Substitutions in a minibinder against a putative pre-16S rRNA nuclease

A phenylalanine on a strand of the putative pre-16S rRNA nuclease from Planctomycetota bacterium lay at the centre of this site, offering both its ring and its backbone to a 72-residue minibinder. All structures and outcomes here were computed, and no affinity was measured.

Target sequence: MASRAGKRLMAIDYGRVRIGLATCDELGIATRPLGFVERKGSDAVAARTIAQLARQESIQEIVIGLPLHEKGQEGENVRWVRAFLKELAKHWTLPVHEADERHTSWEAEAALKEEGKWPASKGQVDAKAAAILLRRWLDGEG

Starting binder sequence: FHTVEFGRPDLRSRQRAERAFREVVDDLTEDEKNEIAFLMQEDPIRVFLFIDAPDAQSIVDRFVAAYRRLAQ

Structure prediction before any mutation:
């Protein structure tokens, strides 16, 4: 299994309120924010929504961030991601990869400011964080 | 599973739709909250309301009313 590129990927930046989404081309040259899902209730409706969007975008594999602590311990946030993945599996049978998501929120805000896209909504920040996660994954850093 | 695409995709319509969704959700029961999600896509901007409930039209109507109110 040599390459992280060569497939259309979706990255997921999971949060309890908002879930950021990003995608790439098949060559892995360009990543872009795709958008976000917001809900107040359970993961079930969000997971179904995301799986439907992934099919519409011809996504072949999903990369989801694990917000590990500084020393790599799993905390409460990782348990939320794992619970979301159980819901996603009801609607999505293609590969899902787990990636290290430490510090992407700071980078997303910094990147949006650098690009002249600040102020930004929280959903825009979450979508940008997903794009950064995906770029790291493609570069072998996640 | 009900999908309603909403809006005229510009920046103000995006922000208004986000706020309308939050107002509707804040008034929902816990069971109703589990049945609805808001999706915003970028480039092009698209806004969707996903509803997994038998009374989806009632929720859509409440969203539209909130959206109109916020438009003044």
């Amino acid at each position: 299994m040599a390459s992280r590129a060569g497939k259309r990927l979706m990255a997921i930046d999971y949060g309890r309120v908002r879930i950021g989404l990003a995608t790439c081309d098949e060559l892995g040259i360009a990543t872009r924010p795709l958008g976000f899902v917001e809900r107040k209730g359970s993961d079930a409706v969000a997971a179904r929504t995301i799986a439907q969007l992934a099919r519409q975008e011809s996504i072949q594999e999903i990369v989801i961030g694990l917000p590990l602590h500084e020393k790599g311990q799993e905390g409460e946030n990782v348990r939320w991601v794992r619970a979301f993945l159980k819901e996603l599996a009801k609607h999505w049978t293609l590969p899902v990869h787990e990636a290290d998501e430490r510090h992407t929120s700071w980078e997303a805000e910094a990147a949006l400011k650098e690009e002249g896209k600040w102020p930004a909504s929280k959903g825009q920040v979450d979508a940008k964080a997903a794009a950064i996660l995906l770029r790291r994954w493609l570069d072998g850093e996640g | 599973f009900h999908t309603v695409e909403f809006g005229r995709p510009d920046l103000r319509s995006r922000q208004r739709a986000e706020r309308a969704f939050r107002e509707v959700v804040d008034d929902l029961t816990e069971d109703e909250k589990n049945e609805i999600a808001f999706l915003m896509q970028e480039d092009p901007i698209r806004v969707f309301l996903f509803i997994d409930a038998p009374d989806a039209q009632s929720i859509v109507d409440r969203f539209v009313a909130a959206y109109r109110r916020l438009a003044q």

In the starting model, the binder's second strand paired with that target strand, with backbone hydrogen bonds running from binder Phe38, Met40 and Glu42 to target Glu38, Phe36 and Leu34, respectively. The binder's helices met the side chains of target Phe36 and Glu38 and the loop from Lys40 to Ser42, while its sheet rested against the target helix carrying Val45, Thr49 and Leu53. Each variant was made from the current lead, the best design up to that point, and compared with it.

The variant F1Q+K33E+Q41K was predicted to underperform the starting design by a wide margin. Binder Phe1, at the chain's tip, had rested on target Arg48, Lys33 in the second helix on target Lys40, and Gln41 in the second strand on target Leu53. The variant could not be placed reliably on the target, so its new contacts were unknown, and no single substitution could be blamed.

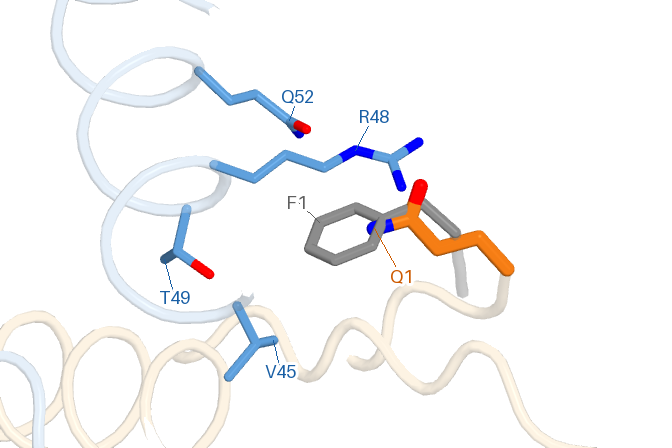
F1Q laid onto the earlier pose near target Arg48 and Gln52, with the old side chain gray, the new one orange and target residues blue. In every panel, a dashed line is a polar contact in that particular model; the text goes by what most predictions agree on, which may be fewer bonds.

With E18I+R22H+D43W in the binder, the complex was expected to be much less stable. In the first helix, Glu18 had lain against target Phe36 and Arg22 had formed a salt bridge with target Glu38, while loop residue Asp43 had grazed target Arg32. No dependable binding geometry emerged. A mostly neutral histidine would replace that salt bridge poorly, but its effect could not be separated from the others.

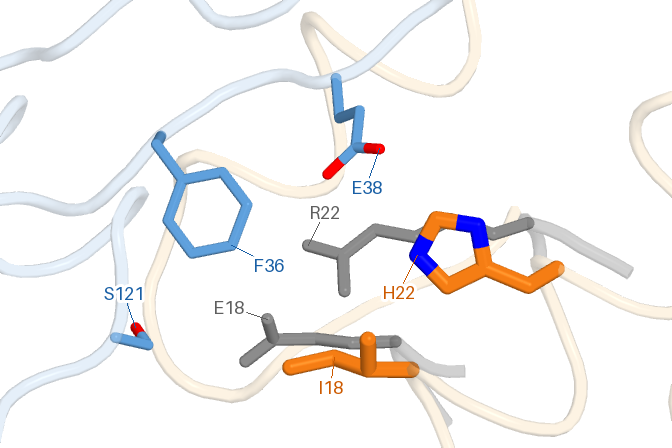
E18I and R22H superimposed on the earlier pose, with target Phe36, Glu38 and Ser121.

Taken alone, E35G gave a variant predicted to bind more tightly than the current lead. Glu35, in the binder's second helix, had only brushed target Val45, and glycine did the same, so the contacts did not explain the gain. Removing a charge near a nonpolar side chain may have helped, as may the added backbone freedom. E35G was carried forward.

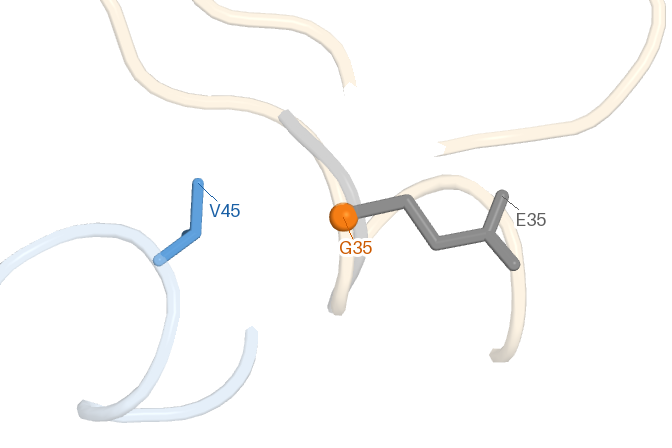
E35G beside target Val45.

For F21Y, the predicted outcome was a large loss of affinity. Phe21, in the binder's first helix, had leaned on target Glu38, and tyrosine kept that contact while also reaching target Lys40. Binder Asn34 gained contact with target Gly41, but binder Glu18 and Phe38 came away from target Phe36, and binder Arg14 from target Gln124. The added hydroxyl may have shifted how this particular sequence sat on the target.

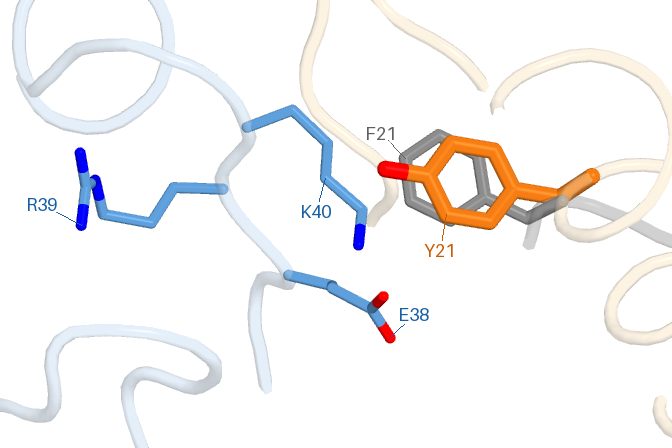
F21Y with target Glu38, Arg39 and Lys40.

A37K+F38Y+E42T likely disfavored complex formation, and strongly so in the prediction. All three lay in the binder's pairing strand, where Ala37 had touched target Val45, Phe38 had covered target Phe36 and Glu38, and Glu42 had bonded to the backbone of target Leu34. The model gave no trustworthy arrangement for the variant. A long lysine may not have fitted where alanine had, although it was never tested alone.

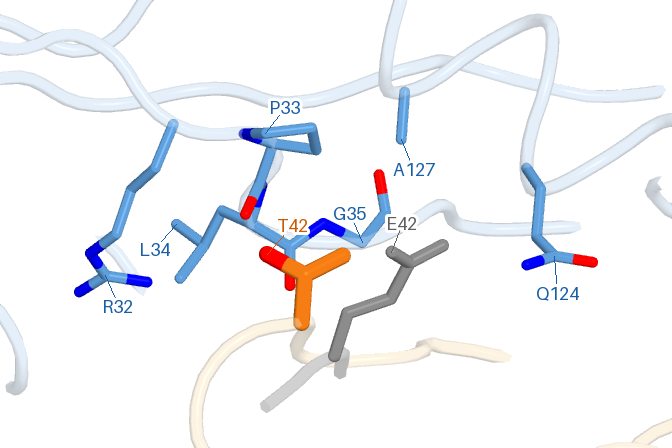
E42T laid onto the earlier pose, with target Arg32 through Gly35, Gln124 and Ala127.

Once F1T was in the sequence, computed affinity was essentially unchanged. In the current lead, binder Phe1 lay against target Val45 and Arg48, whereas the smaller threonine only skimmed target Gln52. Elsewhere, binder Leu11 picked up target Pro119 and Ala120. Either the terminal ring contributed little or the new packing made up for it, and Phe1 was kept.

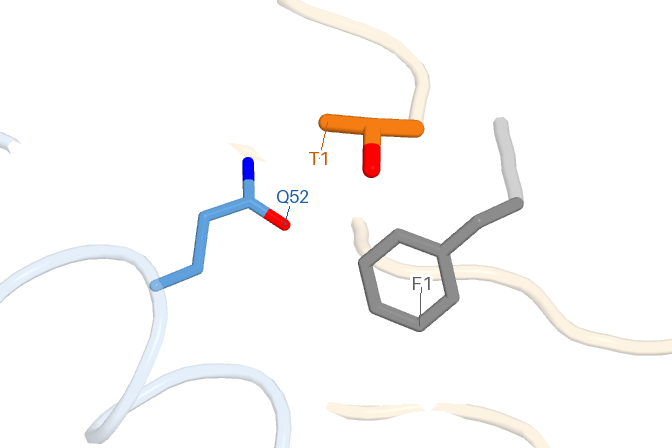
F1T near target Gln52, with the old binder laid onto the new pose.

F1A was predicted to match the current lead. Alanine gave up the ring's contacts with target Val45 and Arg48 and made no lasting ones of its own, while binder Leu11 again met target Pro119 and Ala120. This supported the inference that the binder did not need a large side chain at its first position.

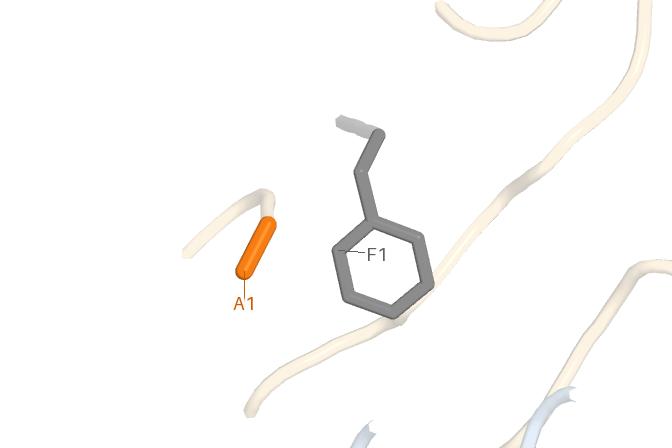
F1A, with the old binder laid onto the new pose and no target residue near enough to draw.

When the binder acquired L39R, the modelled complex became far less stable. Leu39 had projected from the pairing strand into a largely nonpolar patch formed by target Val37, Thr49 and Leu53, between the strand and the helix. With arginine, no convincing placement was found. The patch probably could not accommodate a longer side chain whose charge would have to shed water without finding a partner.

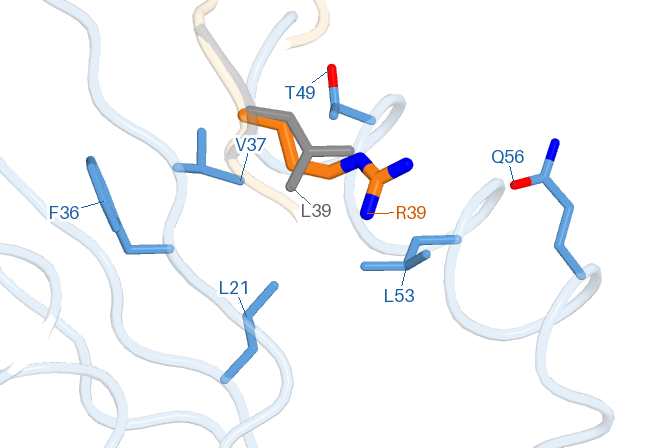
L39R superimposed on the earlier pose, among target residues including Val37, Thr49 and Leu53.

On its own, N34Q was expected to leave binding about as tight as in the current lead. Asn34, in the binder's second helix, had made a hydrogen bond to the backbone of target Ser42. Glutamine, one methylene longer, instead lay against target Gly41 and Ser42. Packing may have offset the lost bond, and the substitution was not adopted.

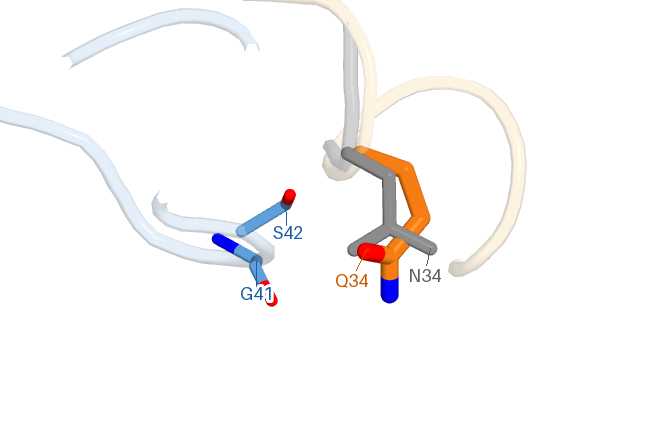
N34Q beside target Gly41 and Ser42.

The predicted outcome for M40Q was no appreciable change in affinity. Like methionine, glutamine at this binder strand position bonded to the backbone of target Phe36 and lay against that residue, though binder Arg14 lost touch with target Gln124. An unbranched side chain of similar length seemed sufficient here, even with a polar tip. The current lead stayed as it was.

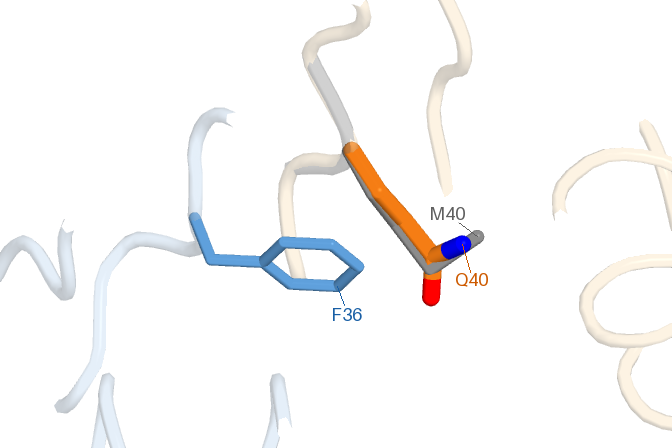
M40Q against target Phe36.

F1T+N34R+E42I was computed to disfavor complex formation. Binder Thr1 lost the contacts with target Val45 and Arg48. Arg34 kept the hydrogen bond to target Ser42 and added packing there, and Ile42 kept the backbone bond to target Leu34 while touching target Gly35. Since F1T alone had been neutral, the cost probably came from the other substitutions or from the combination, but the contacts did not show how.

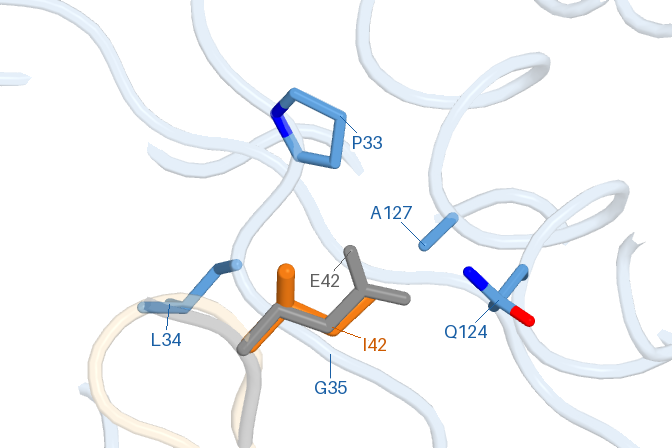
E42I with target Pro33, Leu34, Gly35, Gln124 and Ala127.

With F50Y in place, predicted affinity stayed about the same. Phe50, in the binder's third strand, had rested on target Thr49, and tyrosine did likewise. The shared ring presumably supplied the contact, with room for a hydroxyl but no evident use for it. Phe50 was retained.

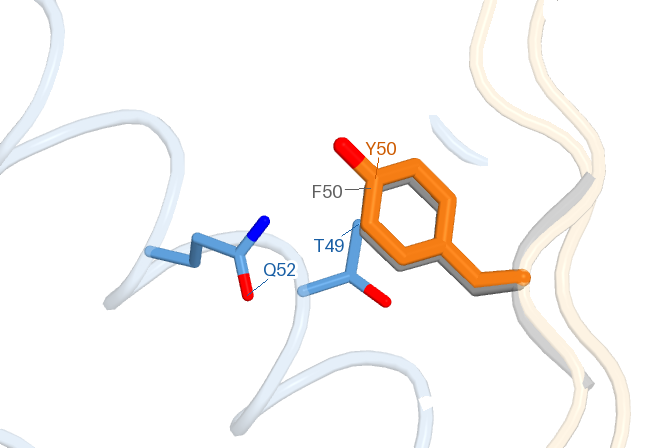
F50Y near target Thr49 and Gln52.

F38Y underperformed the current lead in the prediction. Tyrosine preserved what binder Phe38 had done from the pairing strand, covering target Phe36 and Glu38 and bonding to the backbone of the latter. The contacts therefore left the loss unexplained. One possibility was that the hydroxyl was partly shielded from water here without gaining a hydrogen bond.

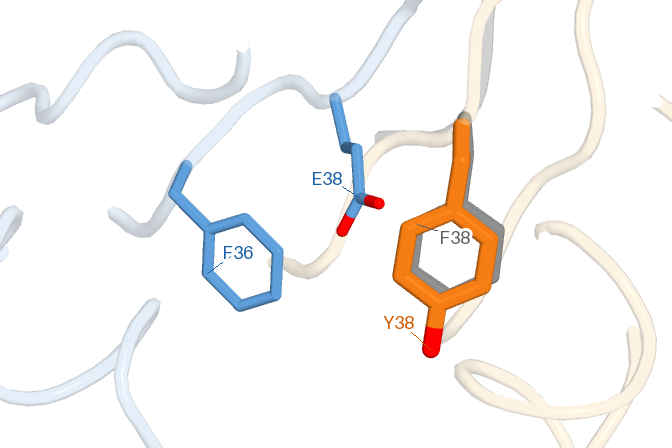
F38Y against target Phe36 and Glu38.

With the binder carrying F1E, the complex was expected to be about as stable as before. Glutamate exchanged the ring's packing against target Val45 and Arg48 for glancing contact with target Arg48 and Gln52. A negative charge near that arginine brought no evident benefit, perhaps because the chain end was mobile and exposed to water, and it was not kept.

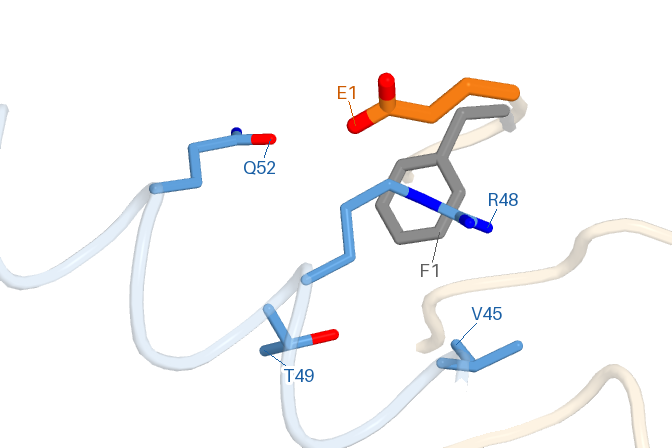
F1E with target Val45, Arg48, Thr49 and Gln52.

By itself, N34H gave a variant predicted to bind less tightly than the current lead. Histidine touched target Ser42 but lacked the hydrogen bond that binder Asn34 had made to its backbone. Glutamine had lost that bond without penalty, so the bond alone was not the explanation. The stiffer ring may have followed the loop less well, as it missed glutamine's contact with target Gly41.

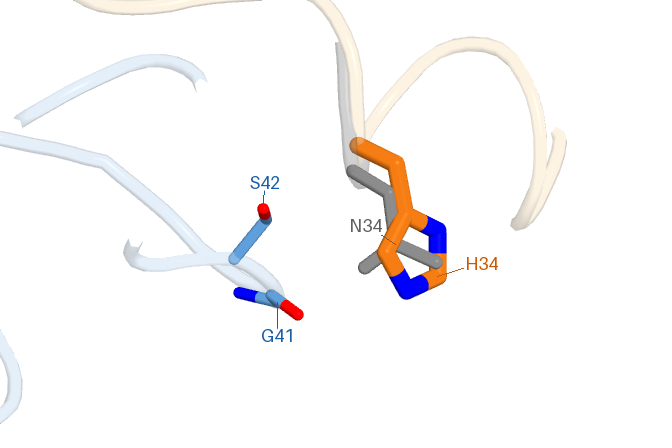
N34H beside target Gly41 and Ser42.

For L11E+F21Y+M40Q, the predicted outcome was a gain of affinity. Leu11, in the binder's first helix, had grazed target Gln124, and glutamate there found no regular partner. Tyr21 stayed on target Glu38, and Gln40 kept the backbone bond and packing with target Phe36. Binder Asn34 gained target Gly41 and binder Ala37 gained target Ala46, while binder Arg14 left target Gln124 and binder Glu18 and Phe38 left target Phe36.

Those same losses had accompanied F21Y alone, so they could not by themselves account for its poor showing. This time the tyrosine did not reach target Lys40, which, with the new Ala37 contact, suggested a somewhat different seating. L11E was never tested alone, and the gain belonged to the set. All three substitutions joined E35G in the current lead.

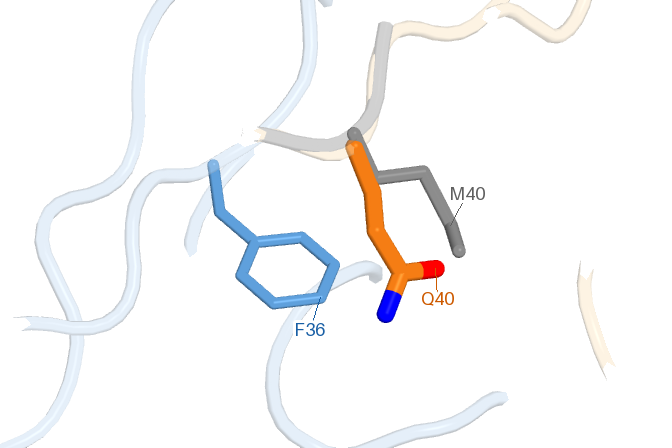
M40Q beside target Phe36.

T3S likely favored complex formation, according to the prediction. Thr3, in the binder's first strand, had made marginal contact with target Gln52, and serine made no persistent contact at all. Losing a methyl group may have eased the fit beside the target helix, but the contacts offered no clear reason. T3S was carried forward.

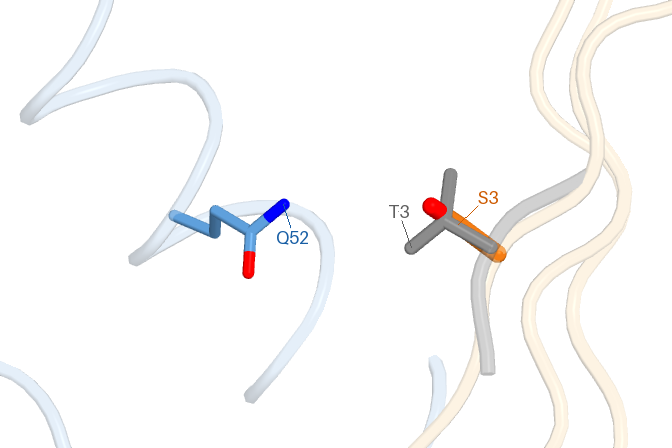
T3S near target Gln52.

Once F1E+K33Q+G35Y was introduced, computed affinity was much lower. Binder Glu1 replaced packing against target Arg48 with a salt bridge, Gln33 lay on target Lys40 as lysine had, and Tyr35, like glycine, only brushed target Val45. Binder Arg22 moved away from the like charge of target Lys40, and binder Ala37 lost target Ala46. Apparently better charge pairing was thus not enough. Bulk at binder position 35 may have disturbed the seating, though it was not isolated.

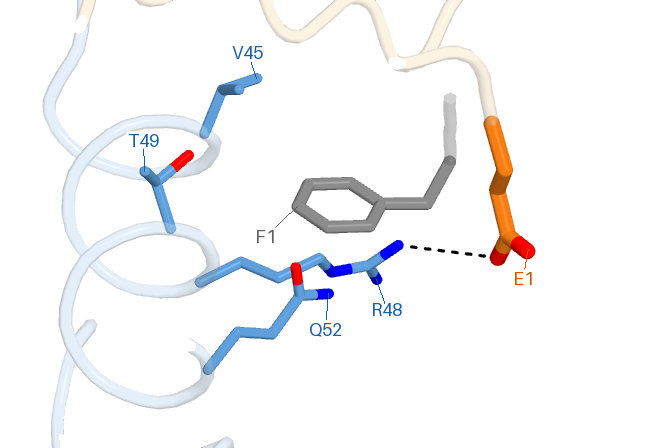
F1E near target Val45, Arg48, Thr49 and Gln52.

F38Y+Q40M+F50L was predicted to fall far short of the current lead. Binder Tyr38 kept its backbone bond and added packing against target Phe36 and Glu38, Met40 met target Phe36 as glutamine had, and Leu50 still touched target Thr49. Binder Ala37 again lost target Ala46. F38Y had been unfavorable alone and plausibly contributed, but undoing M40Q or removing the ring at position 50 could also have mattered.

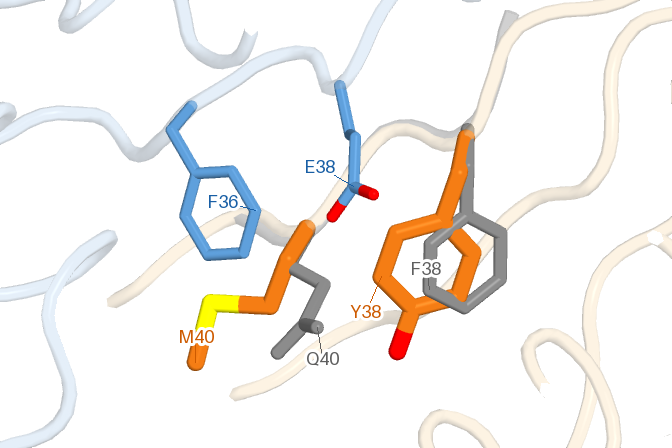
Q40M and F38Y with target Phe36 and Glu38.

The best design overall carried T3S+L11E+F21Y+E35G+M40Q. Its interface was modelled with confidence, and it was predicted to bind far better than the starting design.

Final binder sequence: FHSVEFGRPDERSRQRAERAYREVVDDLTEDEKNGIAFLQQEDPIRVFLFIDAPDAQSIVDRFVAAYRRLAQ

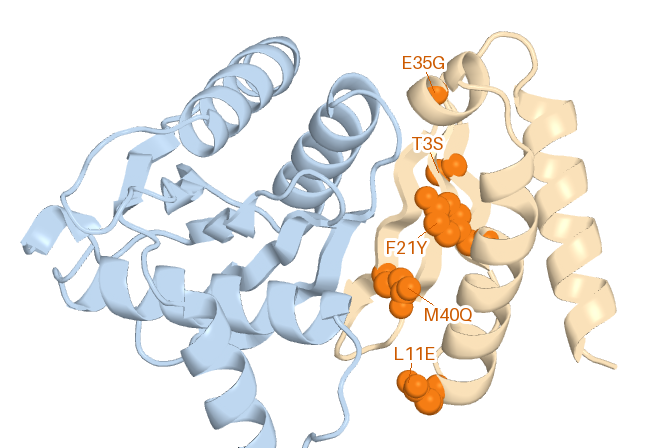
The whole final complex, with the target pale blue, the binder pale orange and the side chains that differ from the start as orange spheres.

The predictions favored a binder whose positions 38, 40 and 42 paired through the backbone with target Glu38, Phe36 and Leu34. Along that binder strand they favored nonpolar leucine at 39 for target Val37, Thr49 and Leu53, phenylalanine over tyrosine at 38, and an unbranched glutamine or methionine at 40. A small Ala37 sat against target Val45 and Ala46, either phenylalanine or tyrosine at 50 suited target Thr49, and an amide at 34 suited the target loop at Gly41 and Ser42. The best design also kept salt bridges from binder Arg22 and Asp52 to target Glu38 and Arg48, though neither was tested in isolation.

At the binder's margins, the predictions favored the smaller Gly35 and Ser3 and were largely indifferent to position 1. They favored Tyr21 only in company with Glu11 and Gln40. The single substitutions they argued against were arginine at 39, tyrosine at 38, histidine at 34 and an unaccompanied tyrosine at 21, while lysine at 37 and tyrosine at 35 were suspect only as members of unfavorable sets.